Biochemist: A proline sits on a strand of our target, a bacterial mRNA interferase, between a loop rich in arginine and a helix. Here are the sequences.

Target: MVRGDIYDARLSPVEGSEQAGTRPVVIVSRDAINHNSPVIVVIPLTDAANVRRVYPNNVPIPSGEGGLTLDSVALAGQVRAIAVTRLVRRRGALPPATMSAIDRALRITLDL

Starting minibinder: MFKKLKKLIKKDFKEYKKTGKLSRKMVRALAFLSKKAPEAFDKVVEIMNDEKAFDKAVEAFIKALGKMSKKDLKKFAKSYLKAYKQ

Backbone model:
């Protein structure tokens, strides 16, 4: 499991407008963390059909990228740490250009 | 200019404004912009959220496409037109 991988992950229980259920996530922690820690950092993806407004820290991702079967939006504002045991299965990996957009969305989210 | 592409972009942005839903075409348009012109992506999505300025978002998007290389514009056109097929 490496940075840029898409996995299905169990995200429940959650509160408020947080993304819940089993959902695709993109791994955004560095690989030294991914290989050595029981806790990693991810960004959840949502079905683009559920998105009413797009913000600068959102990343639209067409179906087919990373093994995604639906057009999706990565919600960098919901970046979170999860236990590795929440990962269910790997779908694929995002291409470098999409990961550059993810990196930018994280900088926007964190004011870096 | 790409007169047909411009007309389709205007139609798809109007459909988004009316429905509030991201179509396959809109996802591909915005995903392409986020990769190739990230500053324009910021401006377009911010303007899109302002109902009074929505037509300016369409103009900003078209302007950003006009600044791209012919190679990138061809990639966009191919991907965008393919999304019309089922």
């Amino acid at each position: 499991m490496v940075r840029g991988d898409i996995y299905d992950a169990r995200l429940s229980p959650v509160e408020g407008s947080e993304q819940a259920g089993t959902r695709p996530v993109v791994i955004v922690s560095r690989d030294a963390i991914n290989h050595n820690s029981p806790v990693i950092v991810v960004i959840p993806l949502t079905d683009a059909a559920n998105v009413r407004r797009v913000y600068p820290n959102n990343v639209p991702i067409p179906s087919g990228e990373g093994g995604l079967t639906l057009d999706s939006v990565a919600l960098a504002g919901q970046v979170r740490a999860i236990a590795v045991t929440r990962l269910v299965r790997r779908r694929g990996a995002l291409p470098p250009a999409t990961m550059s957009a993810i990196d930018r969305a994280l900088r926007i989210t964190l004011d870096l | 200019m790409f007169k047909k592409l411009k007309k389709l972009i205007k139609k798809d942005f109007k459909e988004y404004k009316k429905t509030g839903k991201l179509s396959r075409k809109m996802v591909r348009a915005l995903a392409f912009l986020s990769k190739k012109a990230p500053e324009a992506f910021d401006k377009v999505v911010e303007i899109m959220n302002d109902e009074k300025a929505f037509d300016k978002a369409v103009e900003a998007f078209i302007k950003a496409l006009g600044k791209m290389s012919k190679k990138d514009l061809k990639k966009f056109a191919k991907s965008y037109l393919k999304a019309y097929k089922q």

Structural biologist: Every structure here is computed, and every verdict on binding comes from a prediction rather than a measurement. Substitutions are always in the binder, and each trial is compared with the best so far, the working design.

Biochemist: The binder's loop residue K21 has no lasting target contact. Assume K to R at position 21 is introduced. Is binding predicted to drop?

Structural biologist: No, it's predicted to stay about level, so K21 stays. R21 hydrogen-bonds to the target's A49 backbone, but nearby positive charge on the target's R52 may cancel the benefit.

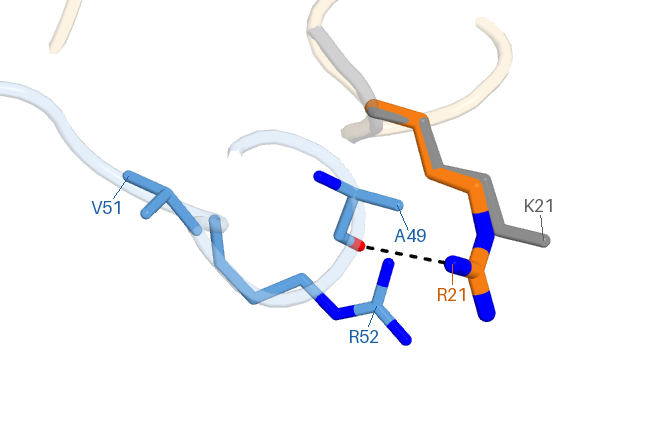
K to R at position 21 beside target A49, V51 and R52, with the old side chain gray, the new one orange and target residues blue. Here and below, any dashes link polar atoms that lie close in one sampled model; the text goes by what most predictions agree on, which may be fewer bonds.

Biochemist: Now combine K to R at position 21, R to K at 24, R to E at 28 and F to M at 41. R24 grazes the target's D71, R28 engages its P62, S63 and D71, and F41 rests on its V54, P56 and P60. Gain, loss or wash?

Structural biologist: A large predicted loss. K24 picks up S63 and D71, but E28 keeps only P62 and M41 only P60. Charge reversal and losing the ring could both contribute.

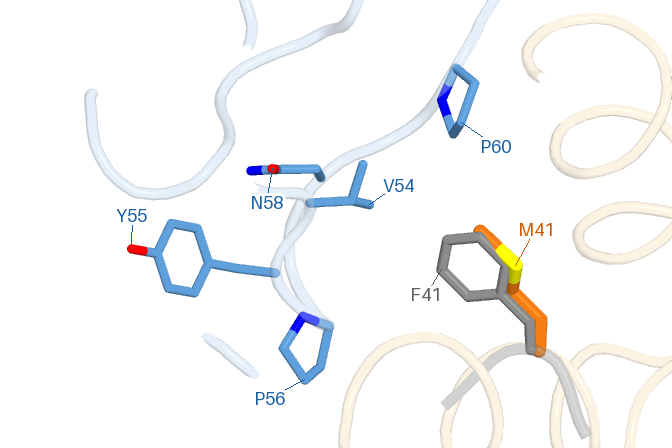
F to M at position 41, with target V54, P56 and P60.

Biochemist: V45, in the binder's third helix, lies against the target's V54, Y55 and P56. Predict the consequence of V to I at position 45.

Structural biologist: Probably much weaker engagement. I45 keeps those partners, but the binder's E46 loses P56. The extra carbon may overfill a snug space.

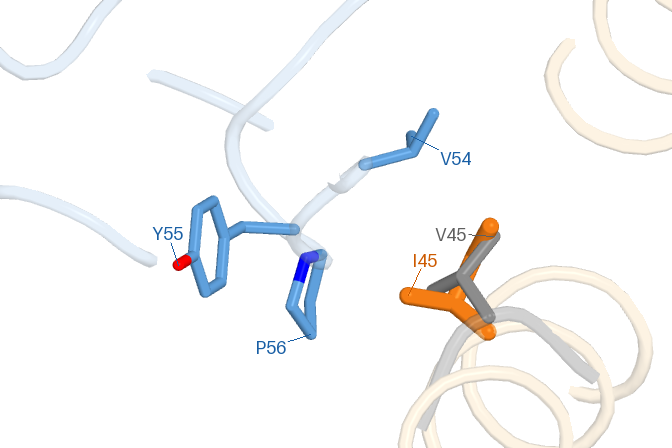
V to I at position 45, with target V54, Y55 and P56.

Biochemist: K35, in the second helix, forms a salt bridge with the target's E65 and leans on its A97 and T98. How would K to A at position 35 fare?

Structural biologist: Likely worse than the working design. A35 retains only A97, suggesting that lysine's reach and charge are useful here.

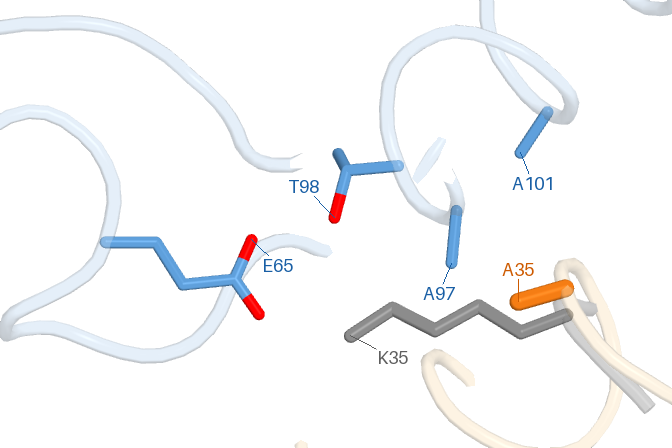
K to A at position 35, with target E65, A97 and T98.

Biochemist: Take R to E at position 28, L to A at 30, D to R at 42 and V to I at 45. Besides the contacts of R28 and V45, L30 touches the target's P60 and D42 pairs with its R104. Will binding strengthen?

Structural biologist: No, it's predicted to be far weaker, with no reliable placement on the target. Both charge reversals could turn attraction into repulsion, and I45 already fares badly alone.

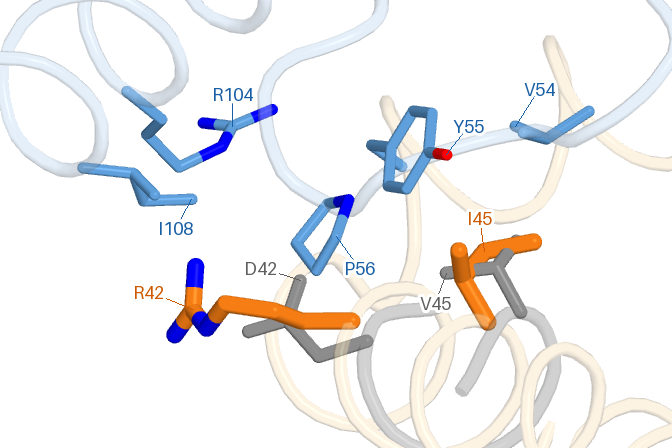
V to I at position 45 and D to R at 42, with target V54, P56 and R104.

Biochemist: Next come Y to N at position 16, L to I at 30, A to T at 31 and E to R at 39. Y16 hydrogen-bonds to the target's R52 backbone, L30 and A31 meet its P60, A31 also its P62, and E39 brushes its R104. Would this outcompete the working design?

Structural biologist: No, it's predicted to lose badly, and its position is uncertain. Branching may crowd the prolines, but no substitution is isolated.

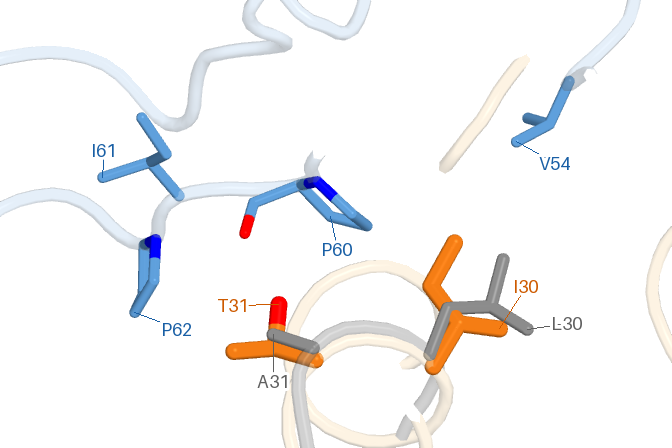
A to T at position 31 and L to I at 30, with target P60 and P62.

Biochemist: The binder's P38, in the third helix, rests against the target's R104. Assume P to D at position 38. Is binding predicted to drop?

Structural biologist: Yes, a steep drop is predicted. D38 keeps the contact and adds a salt bridge to R104, so contacts don't explain it. Proline's rigidity may help set this helix.

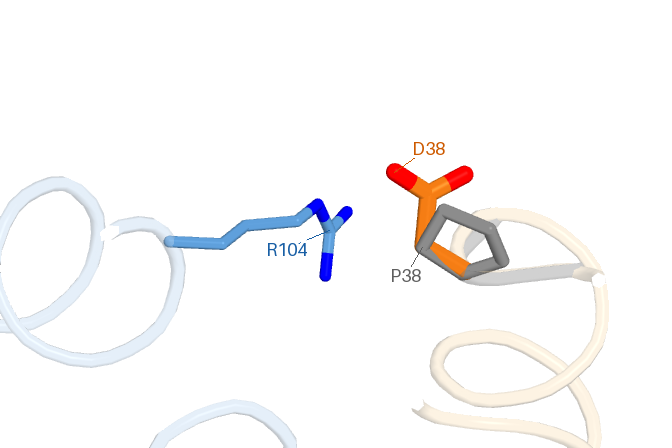
P to D at position 38, with target R104.

Biochemist: Back to F41, spanning the target's V54, P56 and P60. Quick check on F to L at position 41: gain, loss or wash?

Structural biologist: A heavy loss in the prediction. L41 leaves that patch and just skims the target's R104, while the binder's E46 loses P56. Flat aromatic faces suit proline rings, which leucine presumably covers poorly.

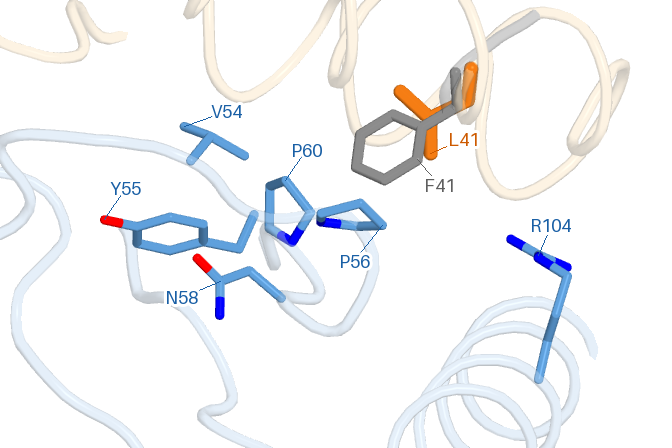
F to L at position 41, with target P56, P60 and R104.

Biochemist: Predict what F to V at position 41 does to that same patch.

Structural biologist: Probably far weaker engagement. V41 makes no lasting contact, E46 again loses P56, and the binder's Y16 switches from the target's R52 backbone to that of V54. Hydrophobicity without reach seems insufficient.

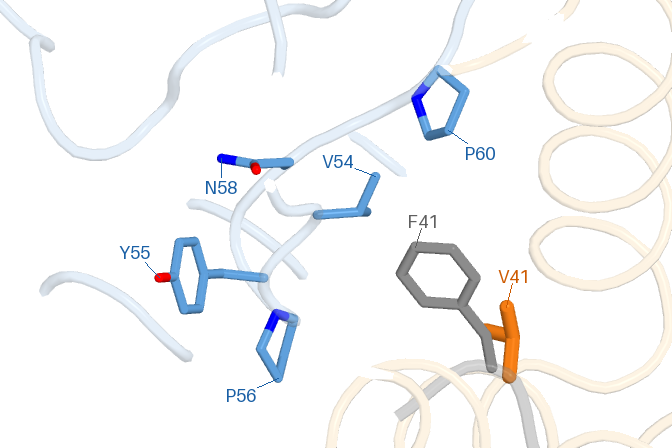
F to V at position 41, with target V54, P56 and P60.

Biochemist: L30 touches the target's P60 from the second helix. Were the binder to carry L to W at position 30, how would it fare?

Structural biologist: Likely much worse. W30 reaches P60, but the binder's F41 no longer does. The bulky indole seems to displace a useful neighbour.

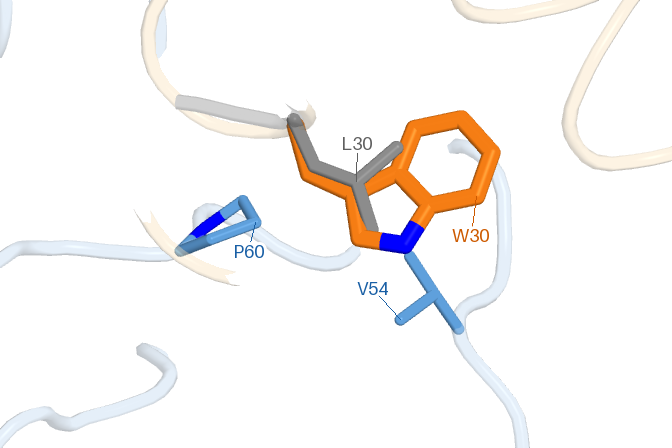
L to W at position 30, with target V54 and P60.

Biochemist: I9, in the first helix, has no regular target contact. Will I to V at position 9 strengthen engagement?

Structural biologist: Yes, stronger binding is predicted, and this becomes the working design. V9 makes no lasting contact either, so the interface offers no explanation. The binder's own packing may adjust.

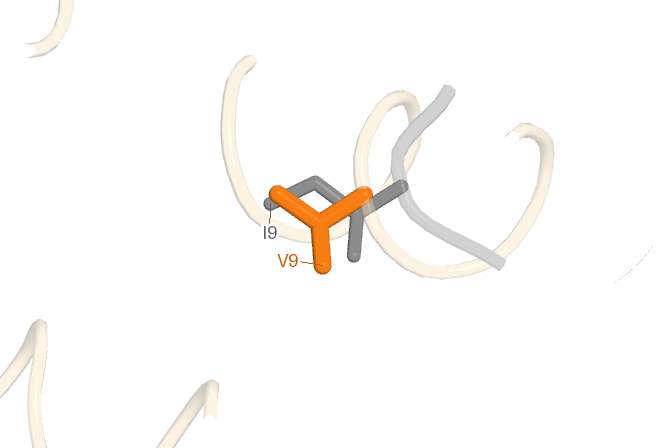
I to V at position 9, with no target residue close enough to draw.

Biochemist: N49, in the third helix, lies against the target's R53. Would N to Q at position 49 outcompete the working design?

Structural biologist: No, plausibly it would lose. Q49 keeps R53, touches Y55 and hydrogen-bonds to the V54 backbone. Added contacts don't account for a decline, though the longer side chain may cost more to immobilise.

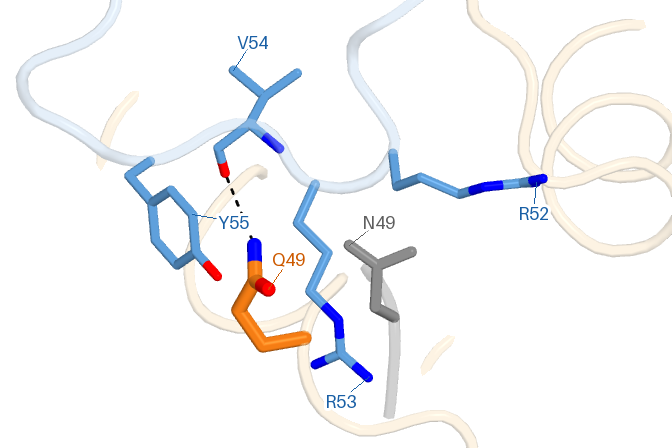
N to Q at position 49, with target R53, V54 and Y55.

Biochemist: Assume L to I at position 22, A to S at 31, F to Y at 41 and V to I at 45. L22 touches the target's V51 and V54, and the others line its stretch from V54 to P62. Is binding predicted to drop?

Structural biologist: Yes, it's predicted to fall sharply. S31 and Y41 hydrogen-bond to the target's backbone at P60 and N58 respectively, but Y41 and the binder's E46 both miss P56. I45 is a suspect, given its result alone.

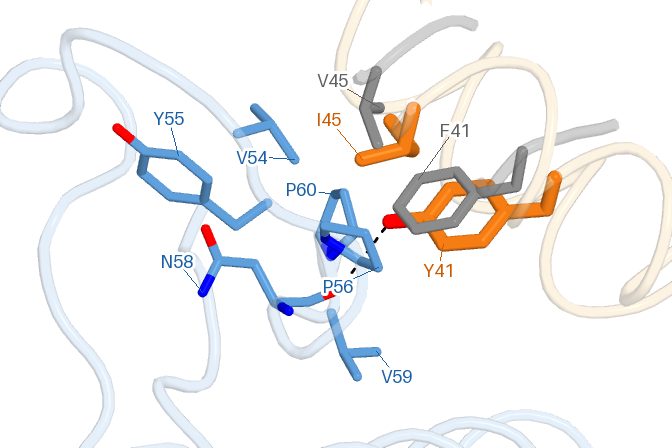
F to Y at position 41 and V to I at 45, with target P56, N58 and P60.

Biochemist: Consider R to L at position 24, P to K at 38, F to N at 41 and N to D at 49. R24 skims the target's S63 and D71, while the others meet its R104, proline patch and R53, respectively. Gain, loss or wash?

Structural biologist: A major predicted loss, without a dependable binding arrangement. Removing the ring and putting lysine near R104 are both plausible causes.

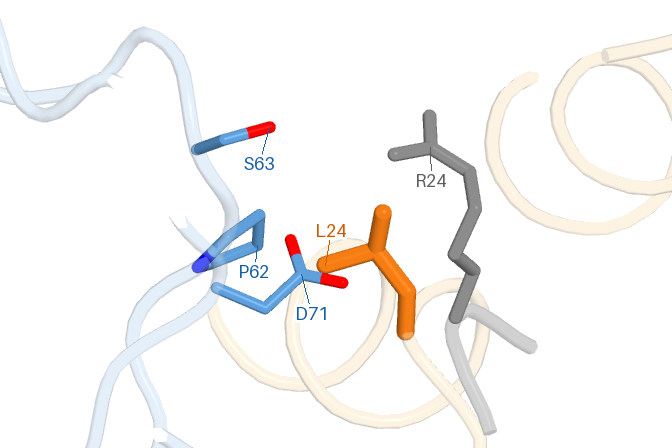
R to L at position 24, laid onto the earlier design's pose, with target P62, S63 and D71.

Biochemist: Predict the effect of R to Y at position 24, L to I at 30, F to W at 41 and V to W at 45. The first borders the target's D71, and the rest cover its hydrophobic patch from V54 to P60.

Structural biologist: Probably much weaker engagement, and the complex is poorly defined. The tryptophans may be too bulky together.

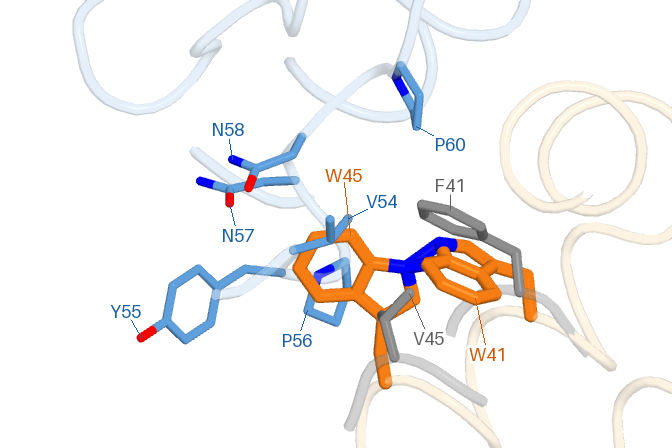
V to W at position 45 and F to W at 41, laid onto the earlier design's pose, with target V54, P56 and P60.

Biochemist: How would L to I at position 22, A to L at 31, E to K at 39 and N to S at 49 fare? In order, the old residues meet the target's V51 and V54, its P60 and P62, the edge of R104, and R53.

Structural biologist: Likely far worse, with no trustworthy docking. Leucine may not fit where alanine does, though blame can't be assigned.

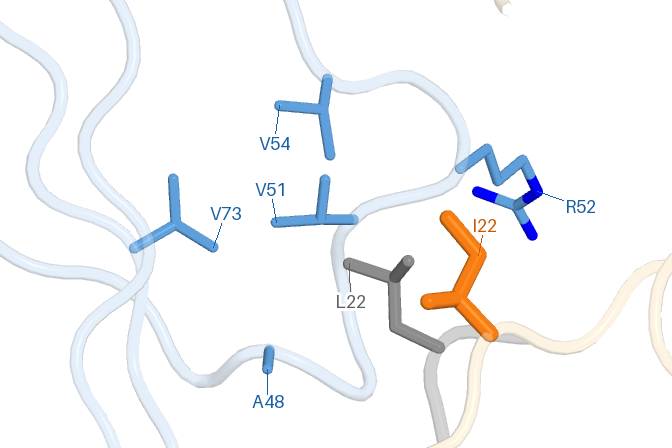
L to I at position 22, laid onto the earlier design's pose, with target V51 and V54.

Biochemist: Take K to G at position 25, F to Y at 41, F to Q at 54 and K to E at 75. Only F41 has lasting target contacts, with V54, P56 and P60. Will engagement strengthen?

Structural biologist: Yes, it's predicted to, and all four join the working design. Y41 covers P56 and P60 and hydrogen-bonds to the N58 backbone, while the binder's N49 regains its starting hydrogen bond to the target's V54 backbone. The other three still make no lasting contact. A ring with a polar tip may suit this spot, but tyrosine also appears in a losing combination and can't take sole credit.

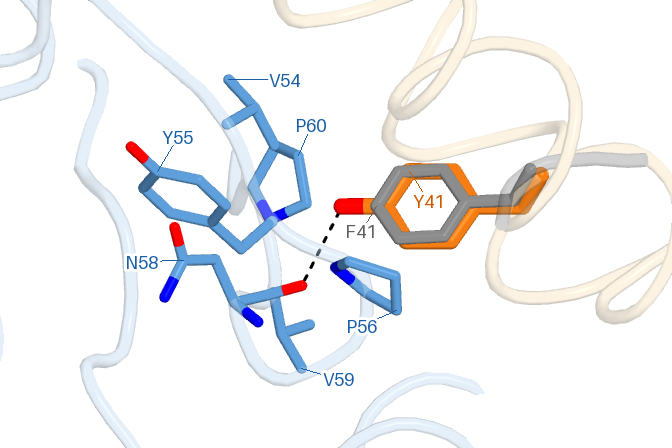
F to Y at position 41, with target P56, N58 and P60.

Biochemist: Now G to P at position 25, K to R at 35, N to Q at 49 and M to H at 68. K35 meets the target's E65, A97 and T98, N49 its R53 and V54, and the others nothing consistently. Would this outcompete the working design?

Structural biologist: No, it's expected to lose. R35 adds hydrogen bonds to T98 and the P60 backbone, but Q49 trades R53 for Y55 and the binder's A31 loses P60. Q49 is unfavourable alone, and proline may disturb the second helix.

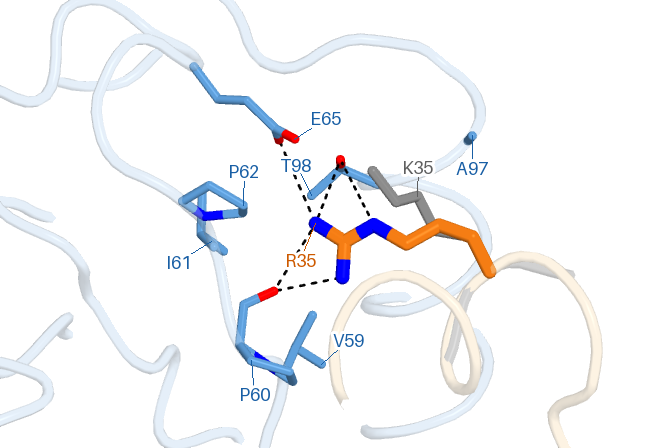
K to R at position 35, with target P60, E65 and T98.

Biochemist: Assume Y to W at position 16, L to V at 22, V to R at 27 and N to E at 49. V27 touches the target's D71, and the others hold its loop from V51 to V54. Is binding predicted to drop?

Structural biologist: Yes, greatly, and the prediction finds no convincing placement. Altering several holds on that loop together may be too disruptive.

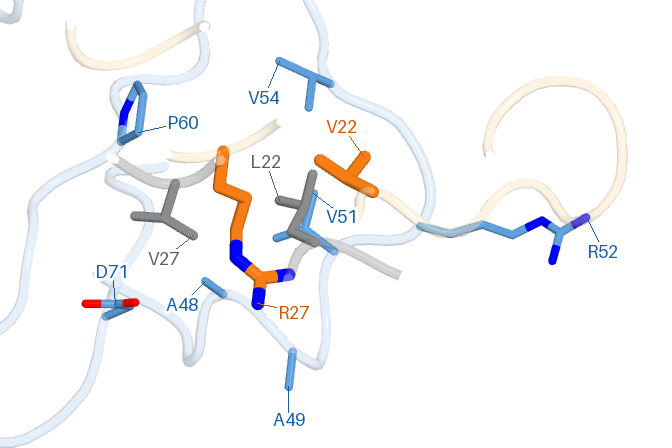
L to V at position 22 and V to R at 27, with target V51, V54 and D71.

Biochemist: Which design comes out best?

Structural biologist: The one carrying V9, G25, Y41, Q54 and E75. It has a confidently modelled interface and is predicted to bind far better than the start.

Final sequence: MFKKLKKLVKKDFKEYKKTGKLSRGMVRALAFLSKKAPEAYDKVVEIMNDEKAQDKAVEAFIKALGKMSKKDLKEFAKSYLKAYKQ

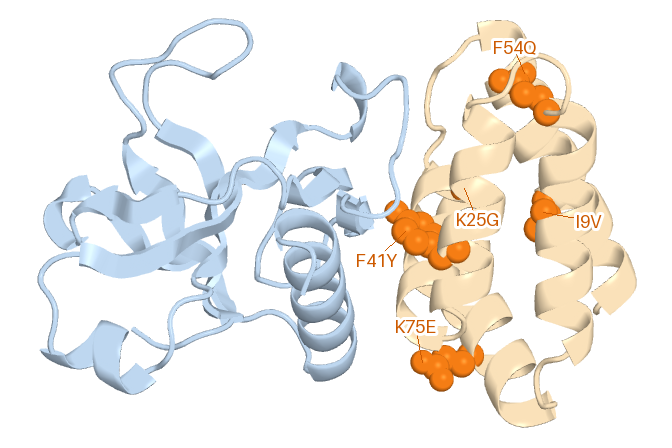
The final complex, with the target pale blue, the binder pale orange and side chains that differ from the start as orange spheres.

Biochemist: What does this target want from a binder?

Structural biologist: The predictions favor a close fit over its V54, P56 and P60, using tyrosine or phenylalanine at binder position 41, valine at 45, leucine at 30 and, less certainly, alanine at 31. Around that patch, the best design pairs K35 with the target's E65, R28 with its D71 and D42 with its R104, although only K35 is changed alone. The binder's Y16, L22 and N49 hold the target's loop, and P38 rests on R104.

The predictions disfavor extra bulk at 30 or 45, aliphatic replacements at 41, alanine at 35, aspartate at 38 and glutamine at 49. An added hydrogen bond or salt bridge is no guarantee of a predicted gain, and positions away from the interface deserve attention too.